Client: One residue stands out on this target, an acylphosphatase from Bacillaceae: a phenylalanine in a loop, right after two prolines. The binder is an antibody Fv. Here are the sequences.
Target: MECWLMKVYGRVQGVGFRYFTQTEALTLNINGWAKNEDDGTVTVYAIGTASSLEAFLTKVETGPPFAKVKKVTVNKQEEWTNPSTFQIR
Starting design, heavy chain then light chain: VH: EVQLVESGGGLIQPGGSLRLSCSASEFDFSASVMTWVRQAPGKGLEWVSIIVPGGDAYYADSVKGRFSISRDDSRNTLYLQMNSLRAEDTAVYYCARLRNRETNSGEYSTFDIWGQGTMVTVSS VL: QSALTQPPSASGSPGQSVTISCTGTRSDVGRYDPDSWYQQHPGKAPKLIISEASKRASGVPARFSGSKSGNRASLTVSGLQTEDEADYYCSSVNALIARAVFGTGTKVTVL

Co-folded model of the target and the binder:
Amino acid sequence: MECWLMKVYGRVQGVGFRYFTQTEALTLNINGWAKNEDDGTVTVYAIGTASSLEAFLTKVETGPPFAKVKKVTVNKQEEWTNPSTFQIR
Amino acid sequence: EVQLVESGGGLIQPGGSLRLSCSASEFDFSASVMTWVRQAPGKGLEWVSIIVPGGDAYYADSVKGRFSISRDDSRNTLYLQMNSLRAEDTAVYYCARLRNRETNSGEYSTFDIWGQGTMVTVSS
Amino acid sequence: QSALTQPPSASGSPGQSVTISCTGTRSDVGRYDPDSWYQQHPGKAPKLIISEASKRASGVPARFSGSKSGNRASLTVSGLQTEDEADYYCSSVNALIARAVFGTGTKVTVL
């Protein structure tokens, strides 16, 4: 089990991105949350197996149809708390 | 004043092709999600196609493979190329802008600007 | 695939209220929850009247109101006037798959 903190850049707010991310996370058994930030980015906090997180990252990089993802940065976390689901914040 | 004006409708034989145009003015077309919606005579509204900024396109199952939506952002113009036309494609075709909004409780999309429509008749 | 079902017709006398329902006919992943309403007079293009389930579009009279519970939306026209005689459509867009659906339509007659 690993925890990844992702920052998503592009036209990614107001386009259903957090709901897309939640749907994909539930499919891949990823816990965490997605939050719109004041700077126009989306923060994604994700906990799962390494293989599930790699698949999840591919989905996040693609984004939903109305979004345009330019870049995703990933920072692996050394310490984390494991939420029981994937939330929209 | 915000406007969408469709053109290119007409009478065509089954199996034929037709290209519809939609001229946009008074809003940022290049940043907008654009759509085609049709209405057969005496029938309800039917969604046909969506195109997002950047050009990715999506289609109703009834037209997929036969219709192609495109946009020219330099001319503020939306297009619908209709190939292999069938009698059931007979309709008024509207272009419309799709406005998307996202809140913490939900996502909402509405067709907030509509053109007047252009009539396509597919008949022998 | 989900569809949005509306009654084919509704009627009322001037001054009365008419309520139109719109219900999703299927429930699965990627379902359609109706949240917008359009008015269409004969020979005219549709016009947005309600967005976000209950928010009136600019210039729409206060006698139009919308509500939603689950997969069911309602449009109410209170104080019915002759010019309210039109076809009414609900709509939903599933942004996850970039697909849209309109309700089956309701013809409102003012008696």
How does the starting design meet that phenylalanine, and how far can the answers be trusted?

Consultant: Everything here, poses and outcomes alike, comes from a structure prediction model; no assay has measured any binding. Binder residues carry H: or L:, counted sequentially along each chain, and target residues carry no prefix. The phenylalanine is F66. In the starting model, H:V33, H:V52, H:L98, H:N100 and L:A95 all lie against it, while H:Y58 and L:A98 cover its neighbour P65. The second feature is charge: H:E102 forms a salt bridge with R18 and hydrogen-bonds to the backbone of G14, V15 and G16. L:L96 rests on F20, and H:P53 on R11. Each step is compared with the baseline, the best design so far.

Client: Start in CDR-L3. Is binding enhanced by the L:A98I variant?

Consultant: No, it is predicted to be diminished, so the baseline stays. L:A98 is a small side chain resting on P65. With isoleucine there, the model gives no pose reliable enough to read contacts from. A plausible reason is size: the bulkier side chain may not fit where alanine does.

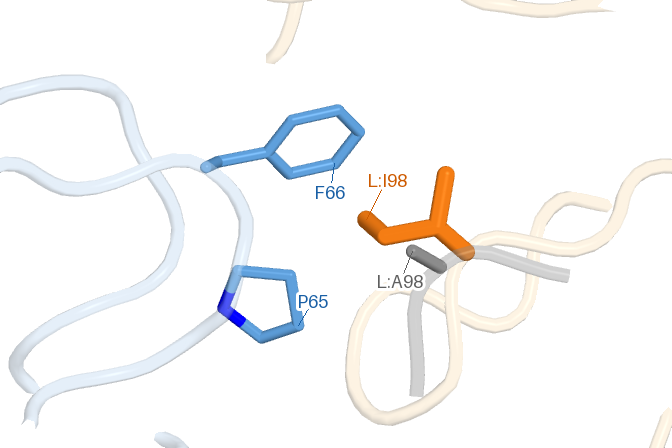
L:A98I beside target residues P65 and F66, with the old side chain in gray, the new one in orange and the target's residues in blue. Only one of the repeated predictions is pictured each time, with dashes for its possible hydrogen bonds; the discussion ignores those that don't recur across predictions.

Client: Now H:L98F in CDR-H3. How would you categorise it: affinity-enhancing, affinity-reducing or affinity-neutral?

Consultant: Affinity-reducing, by prediction, and it is not carried forward. H:L98 lies against F66 in the baseline. The phenylalanine version has no dependable pose, so its new contacts are unknown. An aromatic ring facing F66 sounds attractive, but it is also larger than leucine, and the space may not allow it.

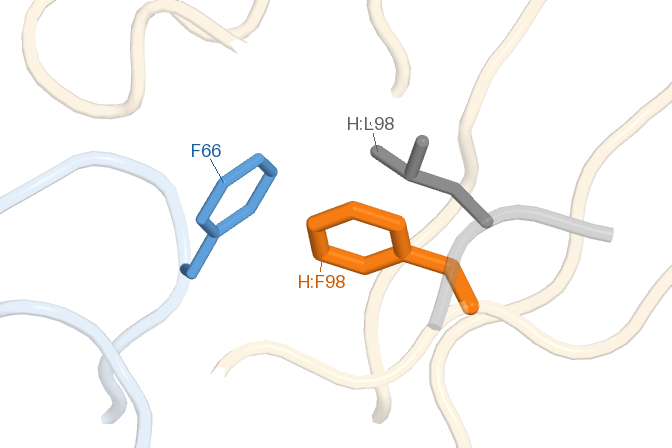
H:L98F beside target residue F66.

Client: Back to CDR-L3 for L:V93T. Would that variant be a stronger or a weaker candidate?

Consultant: Weaker, it seems from the predictions, and the baseline is unchanged. L:V93 only grazes F66 to begin with, and the threonine variant lacks a trustworthy pose. The two side chains are similar in size, so the likelier cause is polarity: threonine brings a hydroxyl to a greasy neighbourhood.

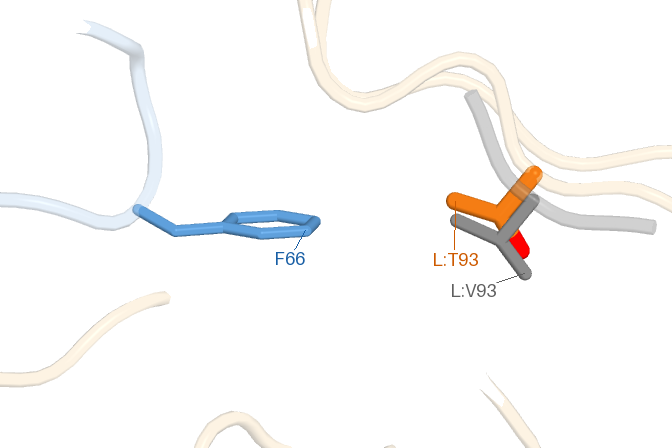
L:V93T beside target residue F66.

Client: Next is H:E102A, which changes an acidic residue in CDR-H3. Does it make this a weaker binder?

Consultant: No, a stronger one is predicted, and H:E102A joins the baseline. That is surprising on paper. The glutamate's salt bridge with R18 goes, as do its hydrogen bonds to the backbone of G14, V15 and G16, and H:A102 now sits against Q13 instead. Hydrogen bonds from H:T103 and H:N104 to Y19 and R18 vanish too. In return, H:I50 reaches F66, and H:E107 lies on G14 and hydrogen-bonds to the backbone of G16. Perhaps a second acid, H:E107, takes over part of the lost role, but the contact tally alone doesn't explain the gain.

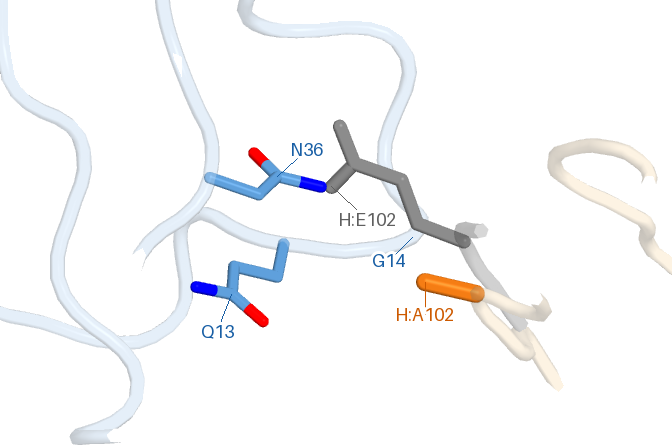
H:E102A beside target residues Q13, G14 and N36, with the old binder laid onto the new pose.

Client: From that new baseline, H:N100T, also in CDR-H3. Gain, loss or no change?

Consultant: Loss, as predicted, so asparagine stays. H:N100 makes only slight contact with R11, G14, V15 and F66, and the threonine variant has no pose firm enough to compare. With so little contact before and none legible after, the model offers no clear reason.

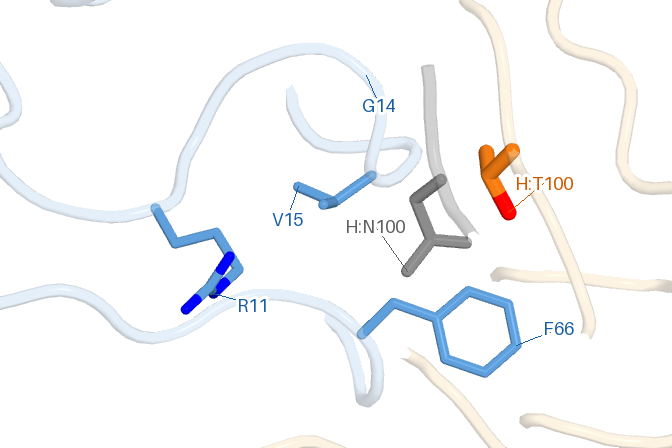
H:N100T beside target residues R11, G14, V15 and F66.

Client: Further along the same loop, is predicted binding enhanced by H:S109I?

Consultant: No, diminished, according to the model, and serine is kept. H:S109 touches F66 only lightly. Isoleucine is greasy, which might seem to suit F66, but it is much larger than serine and may crowd the loop. That is a guess, since the variant's pose is not reliable.

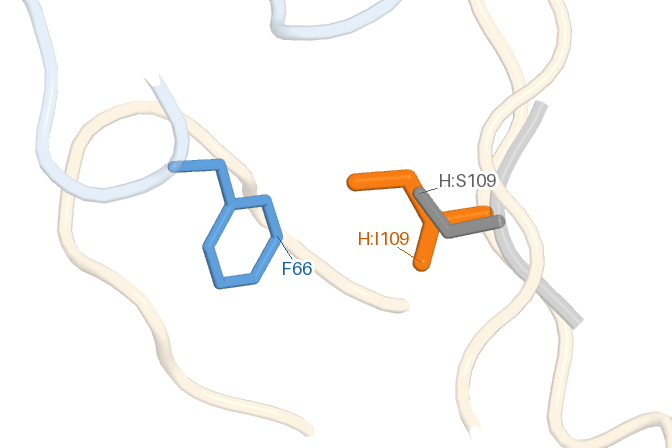
H:S109I beside target residue F66.

Client: H:E107D swaps one acid for a shorter one in CDR-H3. What category does it belong in?

Consultant: Affinity-enhancing, with a large predicted improvement, and it becomes part of the baseline. Before the change, H:E107 lies against G14 and G16, hydrogen-bonds to the backbone of G16 and forms a salt bridge with R18. H:D107 does all of the same. The one listed gain is elsewhere, with H:N100 now resting on V15. The shorter acid may hold the same partners with less floppiness, yet the contacts don't account for so large an effect.

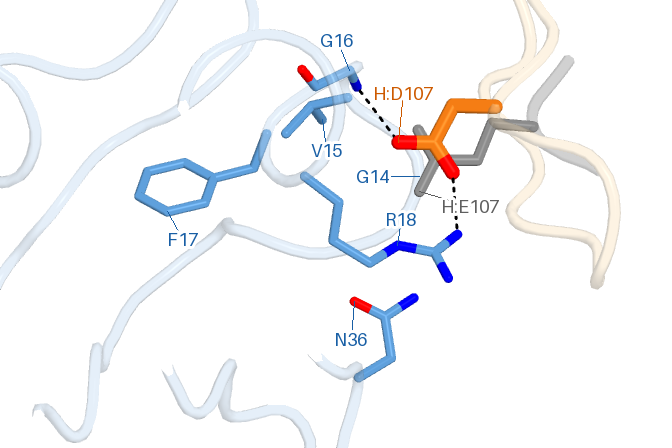
H:E107D beside target residues G14, V15, G16, F17, R18 and N36.

Client: With that in place, H:N100L returns to a position already tried. Stronger or weaker candidate?

Consultant: Stronger, the predictions suggest, and leucine is carried forward. H:N100 was resting on V15; H:L100 touches G14, V15 and F66, though only lightly. H:N104 gains a backbone hydrogen bond to R18, while H:V33 loses its contact with F66. A greasy side chain plausibly suits a spot between V15 and F66 better than a polar one, but with contacts this light the explanation is tentative.

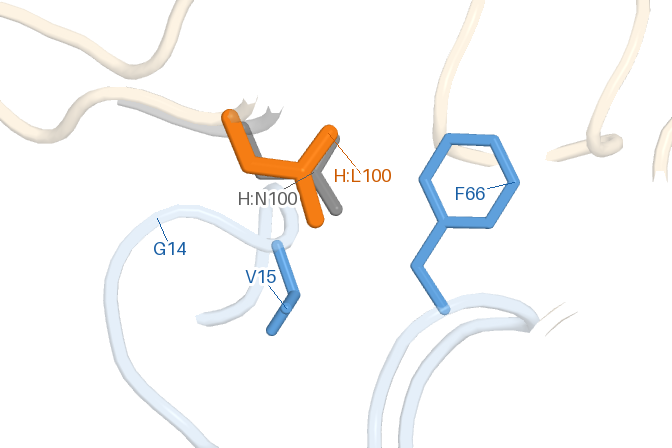
H:N100L beside target residues G14, V15 and F66.

Client: Two substitutions together now: H:P53E in CDR-H2 plus H:D107F in CDR-H3. Does the pair make a weaker binder?

Consultant: Yes, far weaker in the model's estimate, and neither is kept. H:P53 sits against R11, and H:E53 stays there while adding a salt bridge to it. H:F107 lies on V15, G16 and Y19, but the aspartate's salt bridge with R18 and its hydrogen bond to the backbone of G16 are gone. H:T103, H:N104 and H:G106 pick up hydrogen bonds to Y19 or R18, without rescuing the design. Losing the negative charge opposite R18 is the likelier cause, though the pair was never separated.

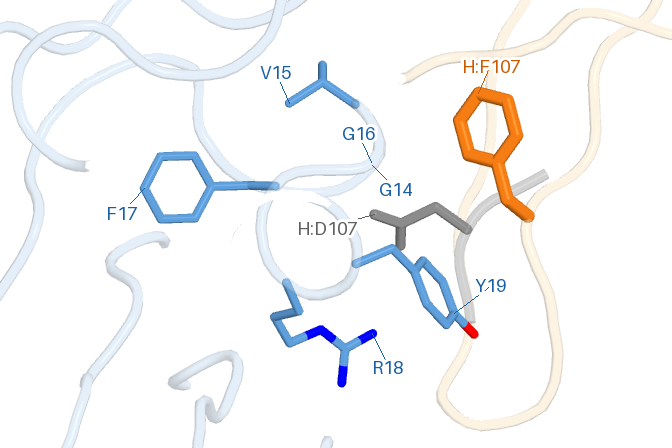
H:D107F, from the step H:P53E + H:D107F, beside target residues G14, V15, G16, F17, R18 and Y19.

Client: H:Y58W, in CDR-H2, trades one aromatic for a larger one. Gain, loss or no change?

Consultant: No change to speak of, by prediction, so the baseline keeps its tyrosine. H:Y58 lies on P65; H:W58 covers both P65 and F66. Meanwhile L:V93 loses its contact with F66, which may offset the extra coverage. Either aromatic ring seems to serve here.

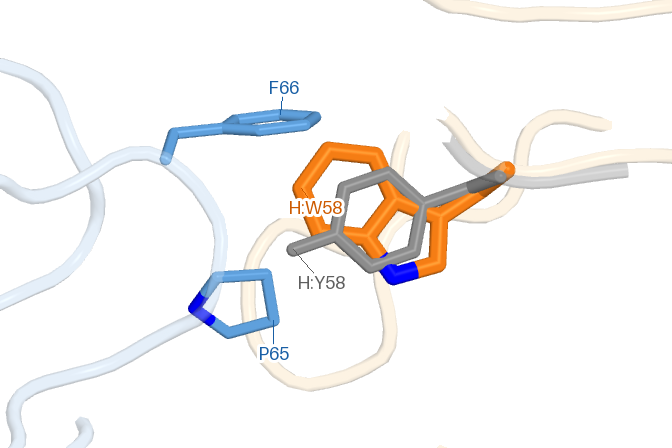
H:Y58W beside target residues P65 and F66.

Client: Position 109 again, this time made smaller: is binding enhanced by H:S109G?

Consultant: No, the model expects it to be diminished, and serine remains. The light touch on F66 disappears with the side chain, although H:V33 regains contact with F66. Glycine also makes a backbone more flexible, which could loosen the loop. Taken with H:S109I, this suggests that a small side chain suits the position better than a bulky one or none at all.

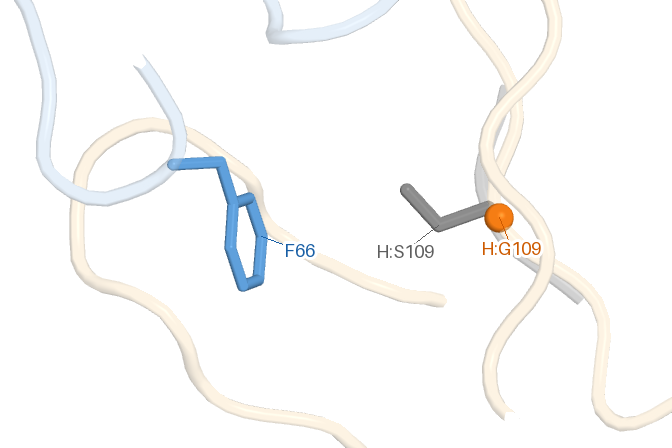
H:S109G beside target residue F66.

Client: How would you categorise L:L96Y in CDR-L3?

Consultant: Affinity-reducing, as predicted, so leucine stays. The contacts point the other way: L:L96 lies on Y19 and F20, while L:Y96 keeps both, adds T23 and hydrogen-bonds to E24. More contacts do not guarantee a better design. The larger, more polar tyrosine may cost something in fit that the contact list does not show.

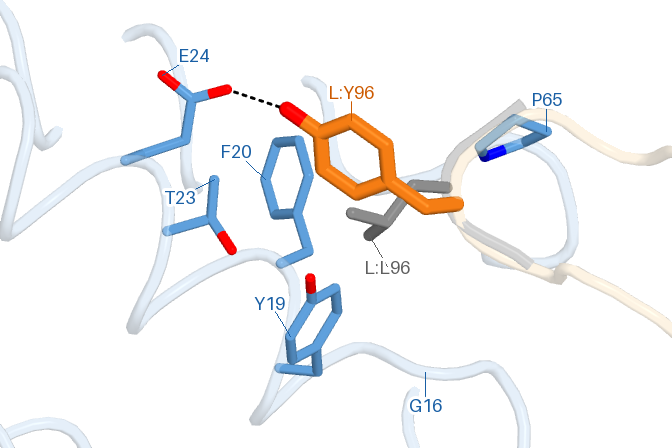
L:L96Y beside target residues G16, Y19, F20, T23, E24 and P65.

Client: Another pair, H:V33F in CDR-H1 plus L:A95L in CDR-L3. Would it be a stronger or a weaker candidate?

Consultant: Stronger, it seems from the model, and both enter the baseline. H:V33 has no lasting contact with the target, whereas H:F33 lies against R11 and F66. L:A95 touches F66 alone; L:L95 reaches V15 and G16 as well. H:Y58 also gains F66, while H:L98 and L:V93 lose it. Larger greasy side chains around F66 probably help, but the step cannot say which of the two matters more.

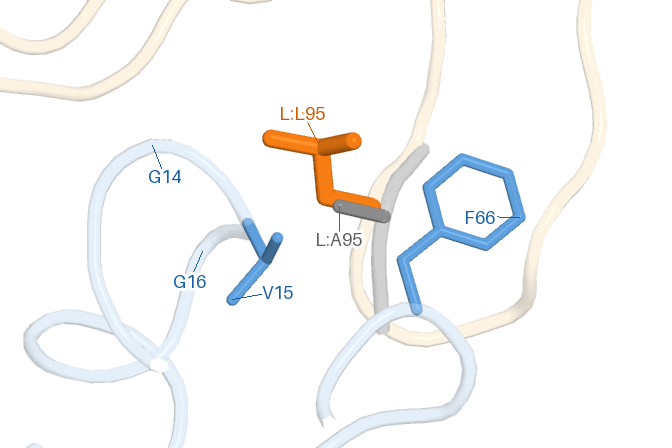
L:A95L, from the step H:V33F + L:A95L, beside target residues G14, V15, G16 and F66.

Client: Then H:F33R plus H:D107M, from that baseline. Does this make it a weaker binder?

Consultant: Yes, far weaker, the model predicts, and both are dropped. H:F33 lies on R11 and F66, and H:D107 holds R18 and the backbone of G16. The variant has no dependable pose, so what replaces those contacts is unknown. Charge offers a reason: the step puts a positive arginine near R11 and removes the negative partner of R18. The shares of blame can't be divided.

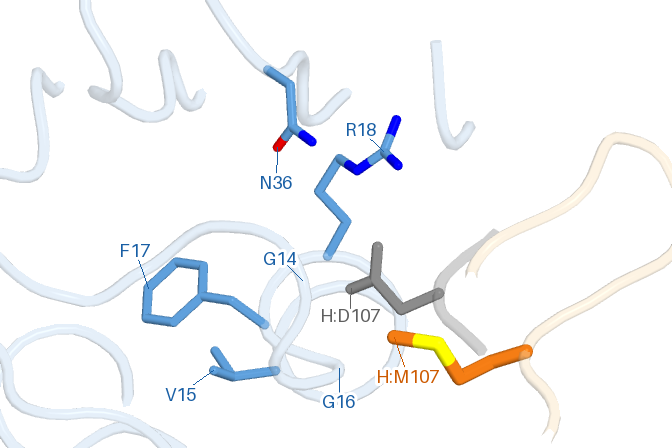
H:D107M, from the step H:F33R + H:D107M, beside target residues G14, V15, G16, F17, R18 and N36.

Client: And H:I50Q, in CDR-H2: gain, loss or no change?

Consultant: No change, in the model's view, and isoleucine is retained. H:I50 lies against F66, and H:Q50 does too. Glutamine is polar but still long enough to cover the ring, which may be why the swap makes so little difference.

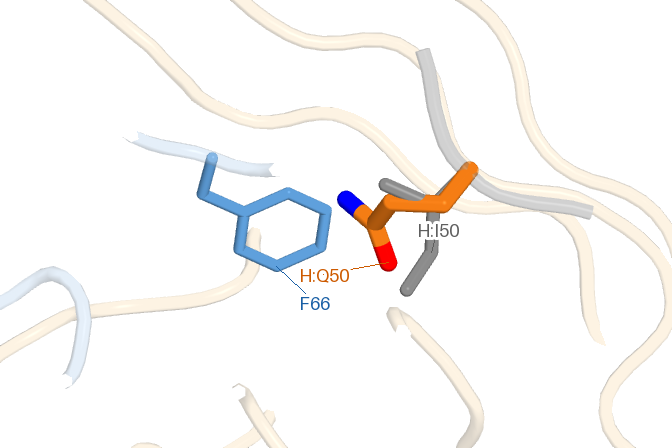
H:I50Q beside target residue F66.

Client: Which design is the overall best, and how does it compare with the start?

Consultant: The best is the baseline that carries H:E102A, H:E107D, H:N100L, H:V33F and L:A95L. It is predicted to be far better than the starting design, and its modelled interface is confident.
Final design, heavy chain then light chain: VH: EVQLVESGGGLIQPGGSLRLSCSASEFDFSASFMTWVRQAPGKGLEWVSIIVPGGDAYYADSVKGRFSISRDDSRNTLYLQMNSLRAEDTAVYYCARLRLRATNSGDYSTFDIWGQGTMVTVSS VL: QSALTQPPSASGSPGQSVTISCTGTRSDVGRYDPDSWYQQHPGKAPKLIISEASKRASGVPARFSGSKSGNRASLTVSGLQTEDEADYYCSSVNLLIARAVFGTGTKVTVL

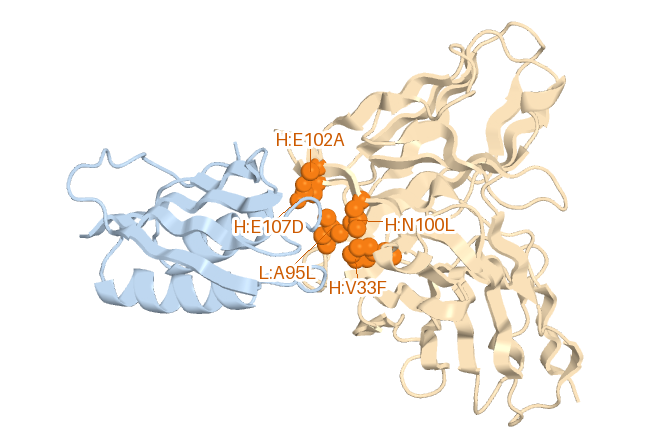
The whole final complex, with the target in pale blue, the binder in pale orange and the side chains that differ from the start as orange spheres.

Client: So what does this target want from a binder?

Consultant: The predictions favor two things: a greasy, aromatic-friendly cradle for F66, and one well-placed acid for R18.

For the cradle, H:F33, H:I50, H:V52, H:Y58, L:L95 and L:A98 all lie against F66 in the final model. Large greasy side chains are favored at H:33 and L:95, though those two were only improved together. H:58 accepts tyrosine or tryptophan, and H:50 tolerates glutamine. Bulk is not welcome everywhere: L:98 favors alanine over isoleucine, H:98 leucine over phenylalanine, and H:109 serine over both isoleucine and glycine. At L:93, valine is favored over threonine.

For the charge, H:107 should be an acid, and aspartate is much preferred to glutamate. Both steps that removed it were predicted far worse, though each also changed another position. The acid at H:102 proved dispensable in the model, despite its many contacts.

Around these, leucine is favored at H:100, near G14, and at L:96, against Y19 and F20. Avoid placing a positive charge at H:33, near R11, with the caution that arginine was only tried there alongside the loss of the aspartate. And don't choose by counting contacts: H:E102A lost several and was predicted better, while L:L96Y gained some and was predicted worse.